# Side-chain swaps in a minibinder against a peptidase M15A domain

The starting design is a 94-residue minibinder that lays a β-sheet against a helix and a neighboring strand of its target, a Peptidase M15A C-terminal domain-containing protein.

Target sequence: MNYTLMRFFEYLLYSNVHFSVTSARRTPEQNKAAGGVPNSQHLVGEAVDIKPYGSTSFSKLLEAIHFFSDNVSPFDQLIIYPTFIHVSFCSRNRRQVIDKRK

Starting binder: RTIRRAGLTLRVRRNARGNPSYDLRYRRPGVDARIRIDPAPDPDRFGRVVARITRRTRRPTAATRRILVLFFRDAGDYTVFVSDGDKPYLLRLQ

Co-folded model of the target and the binder:
Amino acid sequence: MNYTLMRFFEYLLYSNVHFSVTSARRTPEQNKAAGGVPNSQHLVGEAVDIKPYGSTSFSKLLEAIHFFSDNVSPFDQLIIYPTFIHVSFCSRNRRQVIDKRK
Amino acid sequence: RTIRRAGLTLRVRRNARGNPSYDLRYRRPGVDARIRIDPAPDPDRFGRVVARITRRTRRPTAATRRILVLFFRDAGDYTVFVSDGDKPYLLRLQ
Repeated sequence: MNYTLMRFFEYLLYSNVHFSVTSARRTPEQNKAAGGVPNSQHLVGEAVDIKPYGSTSFSKLLEAIHFFSDNVSPFDQLIIYPTFIHVSFCSRNRRQVIDKRK
Repeated sequence: RTIRRAGLTLRVRRNARGNPSYDLRYRRPGVDARIRIDPAPDPDRFGRVVARITRRTRRPTAATRRILVLFFRDAGDYTVFVSDGDKPYLLRLQ
């Protein structure tokens, strides 16, 4: 797990954003089973899949991700699924957003 | 079963239903935090714990340190993220 991702976890926890980690670093076998691409950022510890719980809404989690990206460190990729979010950090800093909710 | 690293202890036990239960204890000078995690039957609870730690003294102070702890699976390993006001770190427990 890279340092920026650890700073991102600190930010969420300090901000009282309730989230759980559904996937972090993957082995090649885990990545294949999850349908990940061969160059997935999960393979190199740059990505995390998270979901909100409790009093934290899905939109509140997204707001926190965008705030961290805009004010602390840009994300590289943000993919929004119906029930969870994939976010990655690396020096590429693409700020790419892919919305797969429809 | 007990795993120790950097002032963090993870104890894996079985709860009354036979599923794993996790006792985390974080000990540093002036800090003692204890968290139990019982993720079964709801695996979505598995990935997060936040702890606020009151300094173990006879006199509570305004200098009580806030310790952030997140527990999750990382490449199949039980992993604890810790931030205690210093540099954050991960502890892999398998």

The binder's Leu70, Phe72 and Phe81 cover a hydrophobic patch around target Phe9. Along the target helix, binder Leu68 rests on target Leu13 and Tyr14, and binder Ser83 hydrogen-bonds to target Glu10. Binder Asp74 and Ala75 hold the backbone of Arg25 in a target loop.

All structures and effects on binding here are computed estimates, not measurements.

## Arginine 14 to glutamate and valine 69 to alanine

Should this pair of swaps be avoided? Yes, predicted binding drops sharply from the start. Neither binder residue had a steady target contact, so contacts don't explain why the mutant cannot be placed reliably. Both lie in strands, and the fold may suffer.

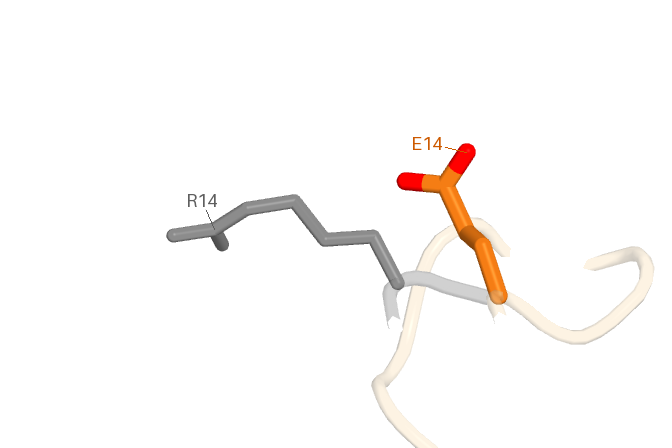
Binder arginine 14 (gray) to glutamate (orange), with no target residue (blue in these close-ups) near enough to draw. Here and below, any dashes link polar atoms that lie close in one sampled model; the discussion ignores those that don't recur across predictions.

## Arginine 66 to proline and phenylalanine 72 to threonine

Does this mutant bind more tightly or more loosely than the starting design? Far more loosely, in the prediction, with no convincing placement. Binder Arg66 leaned on target Tyr14, and binder Phe72 on target Met1, Phe9, Val21 and Ala24. Proline could disturb the binder's helix and threonine could leave the patch uncovered, but their effects are not separated.

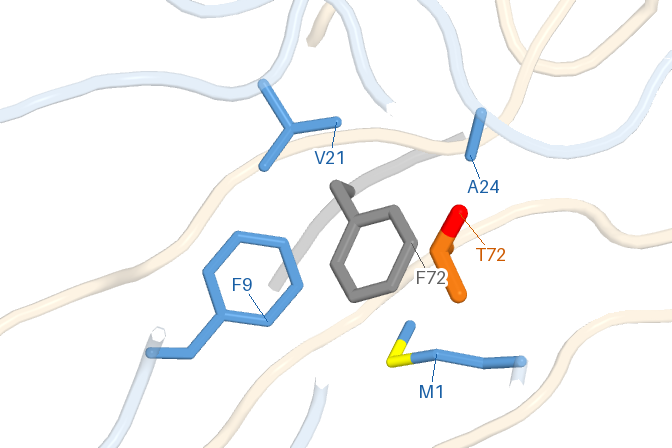
Binder phenylalanine 72 to threonine, beside target Met1, Phe9, Val21 and Ala24.

## Leucine 68 to arginine and proline 88 to arginine

Do these swaps strengthen, weaken or preserve binding? They strengthen it greatly, by the computed estimate, and this mutant becomes the best design so far.

Binder Arg68 keeps leucine's contacts with target Leu13 and Tyr14 and adds a hydrogen bond to the Leu13 backbone. Where binder Pro88 touched target Tyr3, Met6 and Glu10, Arg88 forms a salt bridge with Glu10. The binder also shifts, bringing its Leu70 against target Val21. Arginine's long stem and charged tip plausibly suit this partly hydrophobic, partly acidic helix, though this mutant cannot divide the credit.

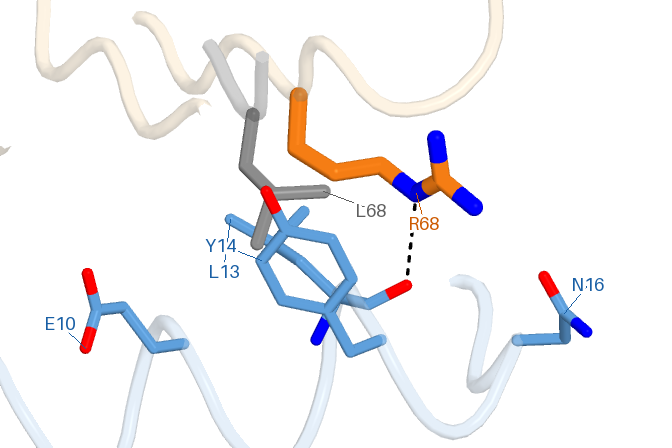
Binder leucine 68 to arginine, beside target Glu10, Leu13, Tyr14 and Asn16.

## Threonine 57 to aspartate

Suppose aspartate replaces threonine 57. Is that an upgrade? Yes, a predicted upgrade, and it joins both arginines in the best design so far. This binder loop position has no steady target contact before or after, so the contacts leave the gain unexplained.

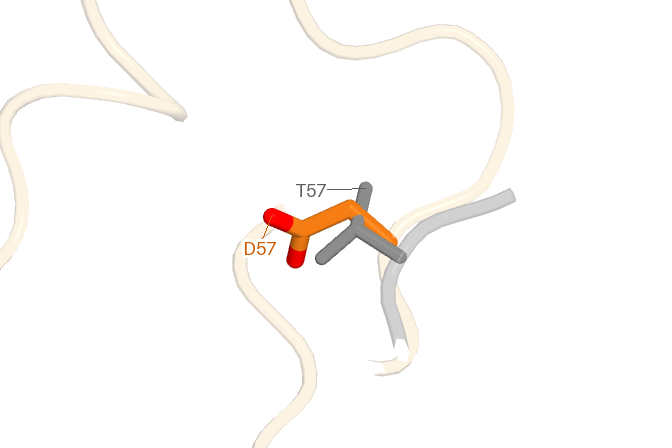
Binder threonine 57 to aspartate, with no target residue near enough to draw.

## Leucine 70 to phenylalanine

Would one expect this mutant to bind less well than the best design so far? Yes, much weaker binding is expected, and no reliable complex emerges. Binder Leu70 fits against target Phe9, Phe19 and Val21, where a rigid aromatic ring is probably too bulky.

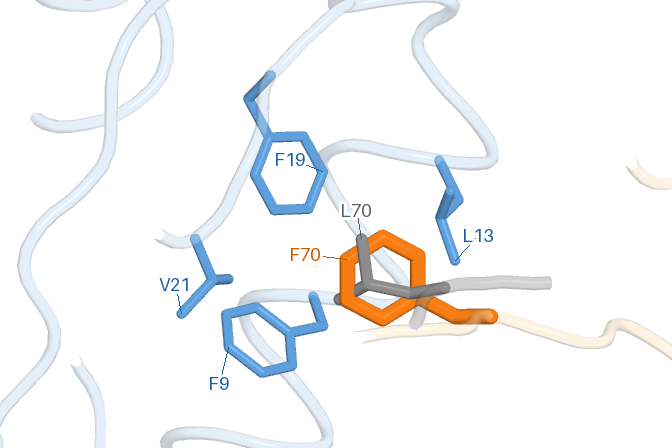
Binder leucine 70 to phenylalanine, beside target Phe9, Leu13, Phe19 and Val21.

## Phenylalanine 81 to leucine and arginine 88 to proline

Should these swaps be avoided? Yes, modelled binding falls steeply, and the binder's position becomes uncertain. Binder Phe81 spanned target Met6, Phe9, Glu10 and Leu13, while binder Arg88 paired with that glutamate. Leucine offers less surface and proline cannot form a salt bridge, so either could contribute.

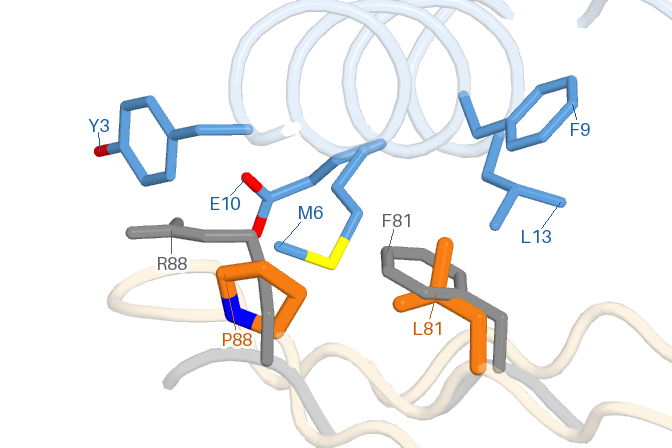
Binder phenylalanine 81 to leucine and arginine 88 to proline, beside target Tyr3, Met6, Phe9, Glu10 and Leu13.

## Phenylalanine 72 to aspartate

Is binding tighter or looser with aspartate here? It is predicted to be far looser, with no dependable fit. The swap puts a charge where the binder's ring met nonpolar target Met1, Phe9, Val21 and Ala24. This site appears to need a large hydrophobic group, which also fits the earlier threonine mutant.

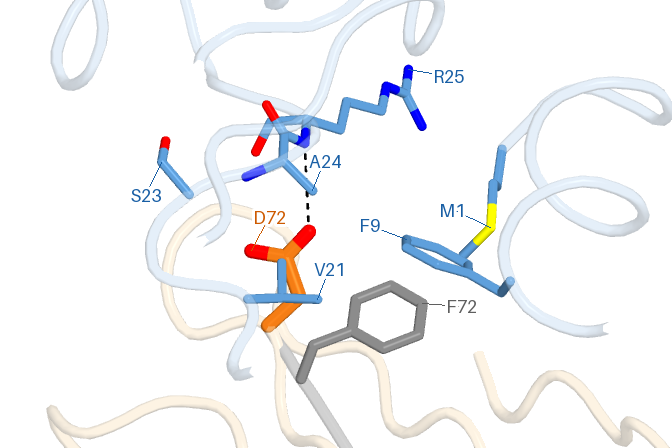
Binder phenylalanine 72 to aspartate, beside target Met1, Phe9, Val21 and Ala24.

## Arginine 73 to glutamate

Does this charge reversal strengthen, weaken or preserve binding? It preserves it, by the computed estimate, and the swap is not carried forward. Either binder side chain only grazes target Ala24 and Gln30. Neighbors along a strand point opposite ways, so this one probably faces away from the patch that binder Phe72 covers.

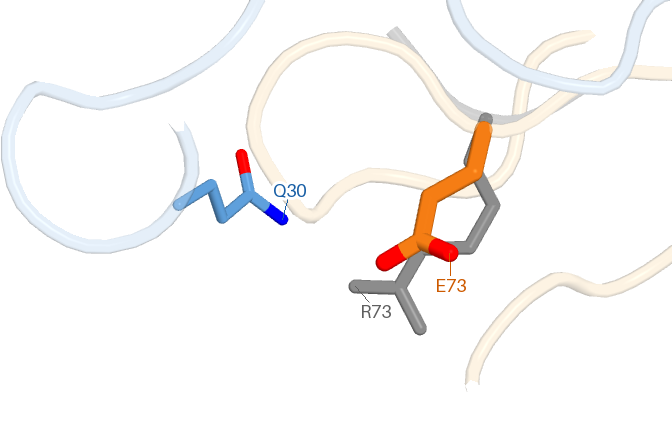
Binder arginine 73 to glutamate, near target Gln30.

## Arginine 45 to histidine

Suppose histidine takes this loop position. Would that be an upgrade? No, a large predicted downgrade. Binder Arg45 only brushed target Thr22, and histidine makes no lasting contact. The binder shifts on the target, but so faint a contact hardly explains the loss.

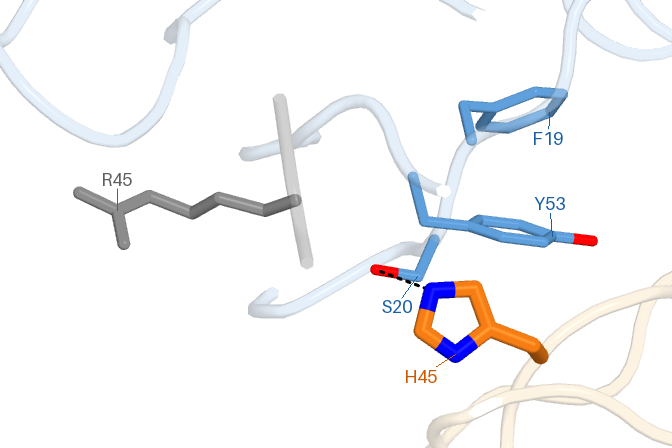
Binder arginine 45 to histidine, near target Phe19, Ser20 and Tyr53.

## Leucine 70 to phenylalanine and leucine 90 to methionine

Would one anticipate weaker binding from this pair? Yes, far weaker binding is predicted, without a trustworthy placement. Binder Leu70 sat among target Phe9, Phe19 and Val21, and binder Leu90 touched target Met1. Phenylalanine alone already does comparable harm, so all this shows of the flexible methionine is that it brings no rescue.

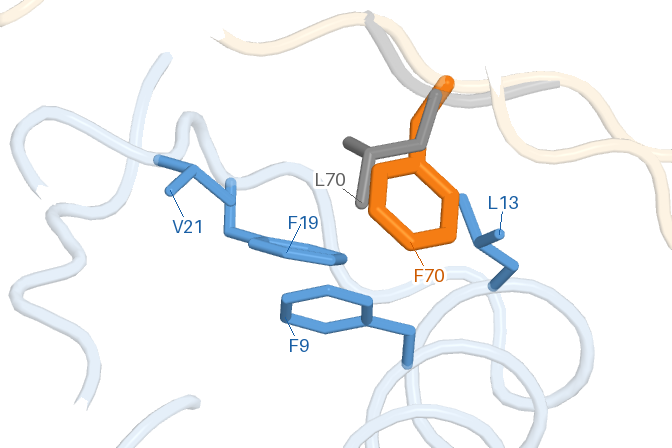
Binder leucine 70 to phenylalanine, overlaid near target Phe9, Leu13, Phe19 and Val21.

## Aspartate 74 to isoleucine

Is this a swap to avoid? Yes, computed binding drops heavily, and no clear arrangement is found. Binder Asp74 hydrogen-bonded to the backbone of target Arg25. Isoleucine's hydrocarbon side chain cannot do that, which probably loosens this end of the interface.

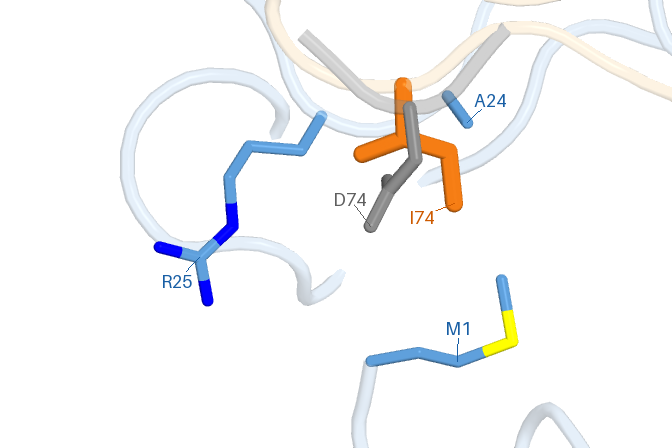
Binder aspartate 74 to isoleucine, overlaid near target Met1, Ala24 and Arg25.

## Aspartate 84 to lysine and glycine 85 to serine

Does this mutant hold the target more tightly or more loosely? Much more loosely, as modelled. Binder position 84 skims target Tyr14 either way, but the backbone hydrogen bond from binder Gly85 to that tyrosine disappears. The binder shifts, and its Arg68 loses the bond to target Leu13. Glycine may allow a loop shape that serine resists, although the charge reversal could also matter.

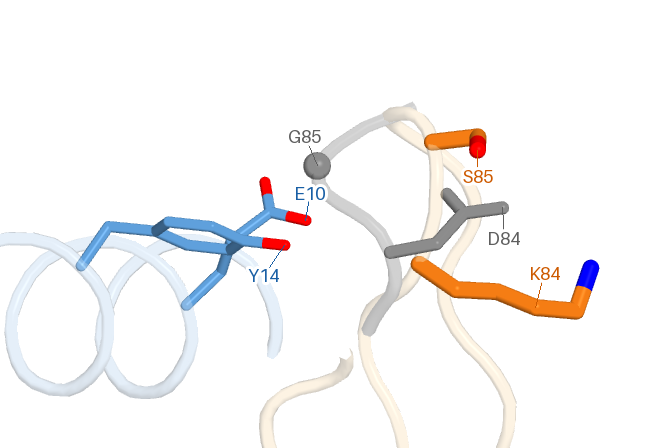
Binder aspartate 84 to lysine and glycine 85 to serine, near target Glu10 and Tyr14.

## Arginine 68 to lysine

Does lysine strengthen, weaken or preserve binding? It preserves it, by this prediction, and arginine stays. Binder Lys68 still lies against target Leu13 and Tyr14 but lacks the hydrogen bond to the Leu13 backbone, while binder Arg88 gains contact with target Arg7. That hydrogen bond therefore seems dispensable.

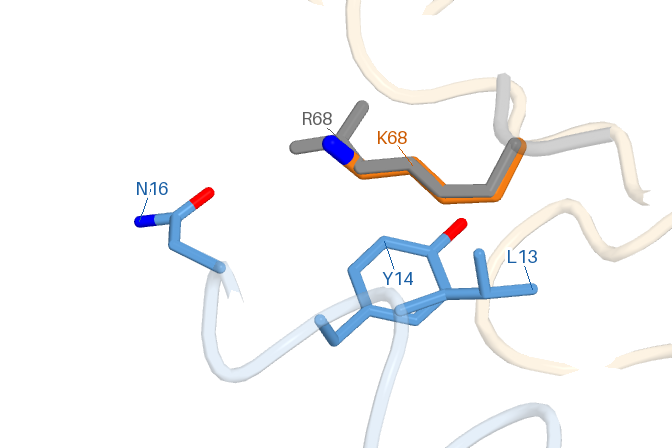
Binder arginine 68 to lysine, beside target Leu13, Tyr14 and Asn16.

## Arginine 68 to leucine

Suppose the original leucine returns. Is that an upgrade? No, a large downgrade in predicted binding. Binder Leu68 touches target Glu10, Leu13 and Tyr14 without the hydrogen bond, and the binder moves, parting its Leu70 from target Val21. Since binder Arg88 remains, position 68 matters in its own right. Given the lysine result, length and positive charge are the likely reasons.

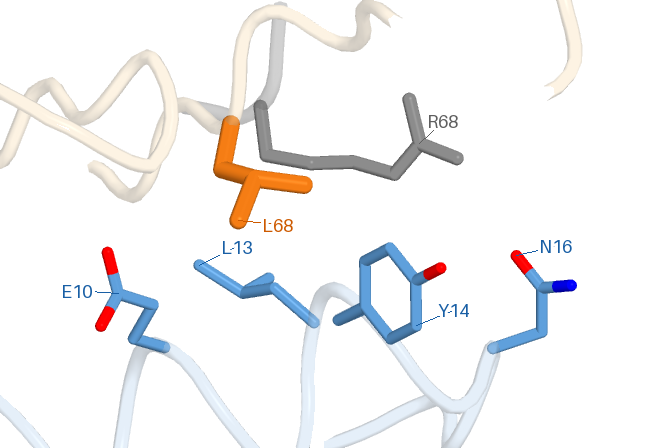
Binder arginine 68 to leucine, beside target Glu10, Leu13, Tyr14 and Asn16.

## Phenylalanine 81 to alanine

Would one expect this mutant to bind less well? Yes, far weaker binding is expected, with no credible complex. A methyl group can hardly replace the binder ring that covered target Met6, Phe9, Glu10 and Leu13. This single swap suggests that the ring is a main support against the helix.

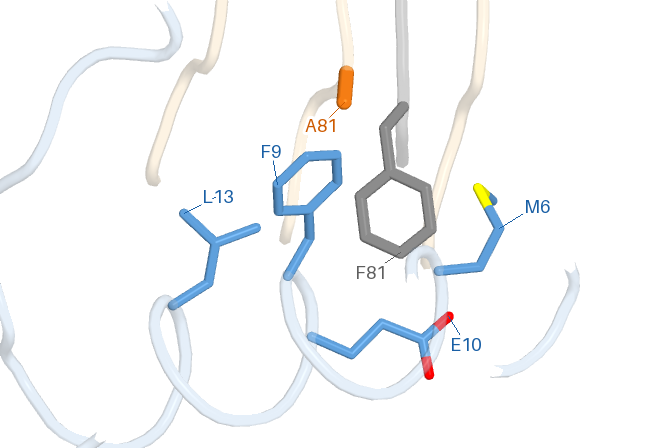
Binder phenylalanine 81 to alanine, beside target Met6, Phe9, Glu10 and Leu13.

## Arginine 68 to alanine

Should alanine be avoided here? Yes, predicted binding falls sharply. Binder Ala68 still touches target Leu13 and Tyr14, but the hydrogen bond goes, the binder shifts, and its Leu70 again loses target Val21. As with leucine, nonpolar contact alone appears insufficient.

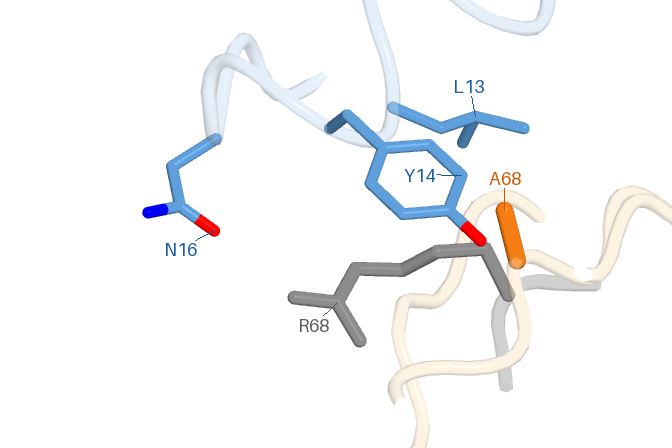
Binder arginine 68 to alanine, beside target Leu13, Tyr14 and Asn16.

## What this target wants from a binder

The best design overall carries leucine 68 to arginine, proline 88 to arginine and threonine 57 to aspartate. It is predicted to bind far better than the start, with a confidently modelled interface.

Final binder: RTIRRAGLTLRVRRNARGNPSYDLRYRRPGVDARIRIDPAPDPDRFGRVVARITRRDRRPTAATRRIRVLFFRDAGDYTVFVSDGDKRYLLRLQ

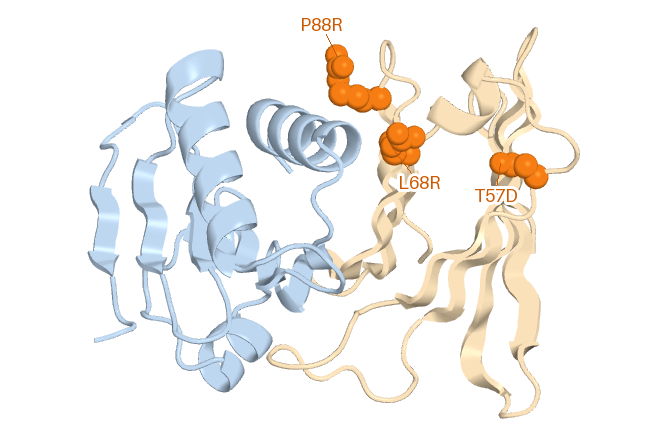
The final complex, with the target pale blue, the binder pale orange and the changed side chains as orange spheres.

The predictions favor a closely fitted hydrophobic center around target Phe9, with large rings at binder positions 72 and 81 and leucine at 70. Beside target Leu13 and Tyr14, they favor a long, positive side chain at binder position 68, either arginine or lysine. At the other end, they favor binder Asp74 bonding to the backbone of target Arg25. Binder Arg88 plausibly helps by pairing with target Glu10, though it is never tested alone.

The predictions disfavor shrinking or charging the binder's central rings, phenylalanine at 70, and nonpolar replacements at 68 or 74. They also favor leaving the binder's Asp84–Gly85 loop intact beside target Tyr14, and keeping binder Arg45 and Asp57, whose value the contacts do not explain.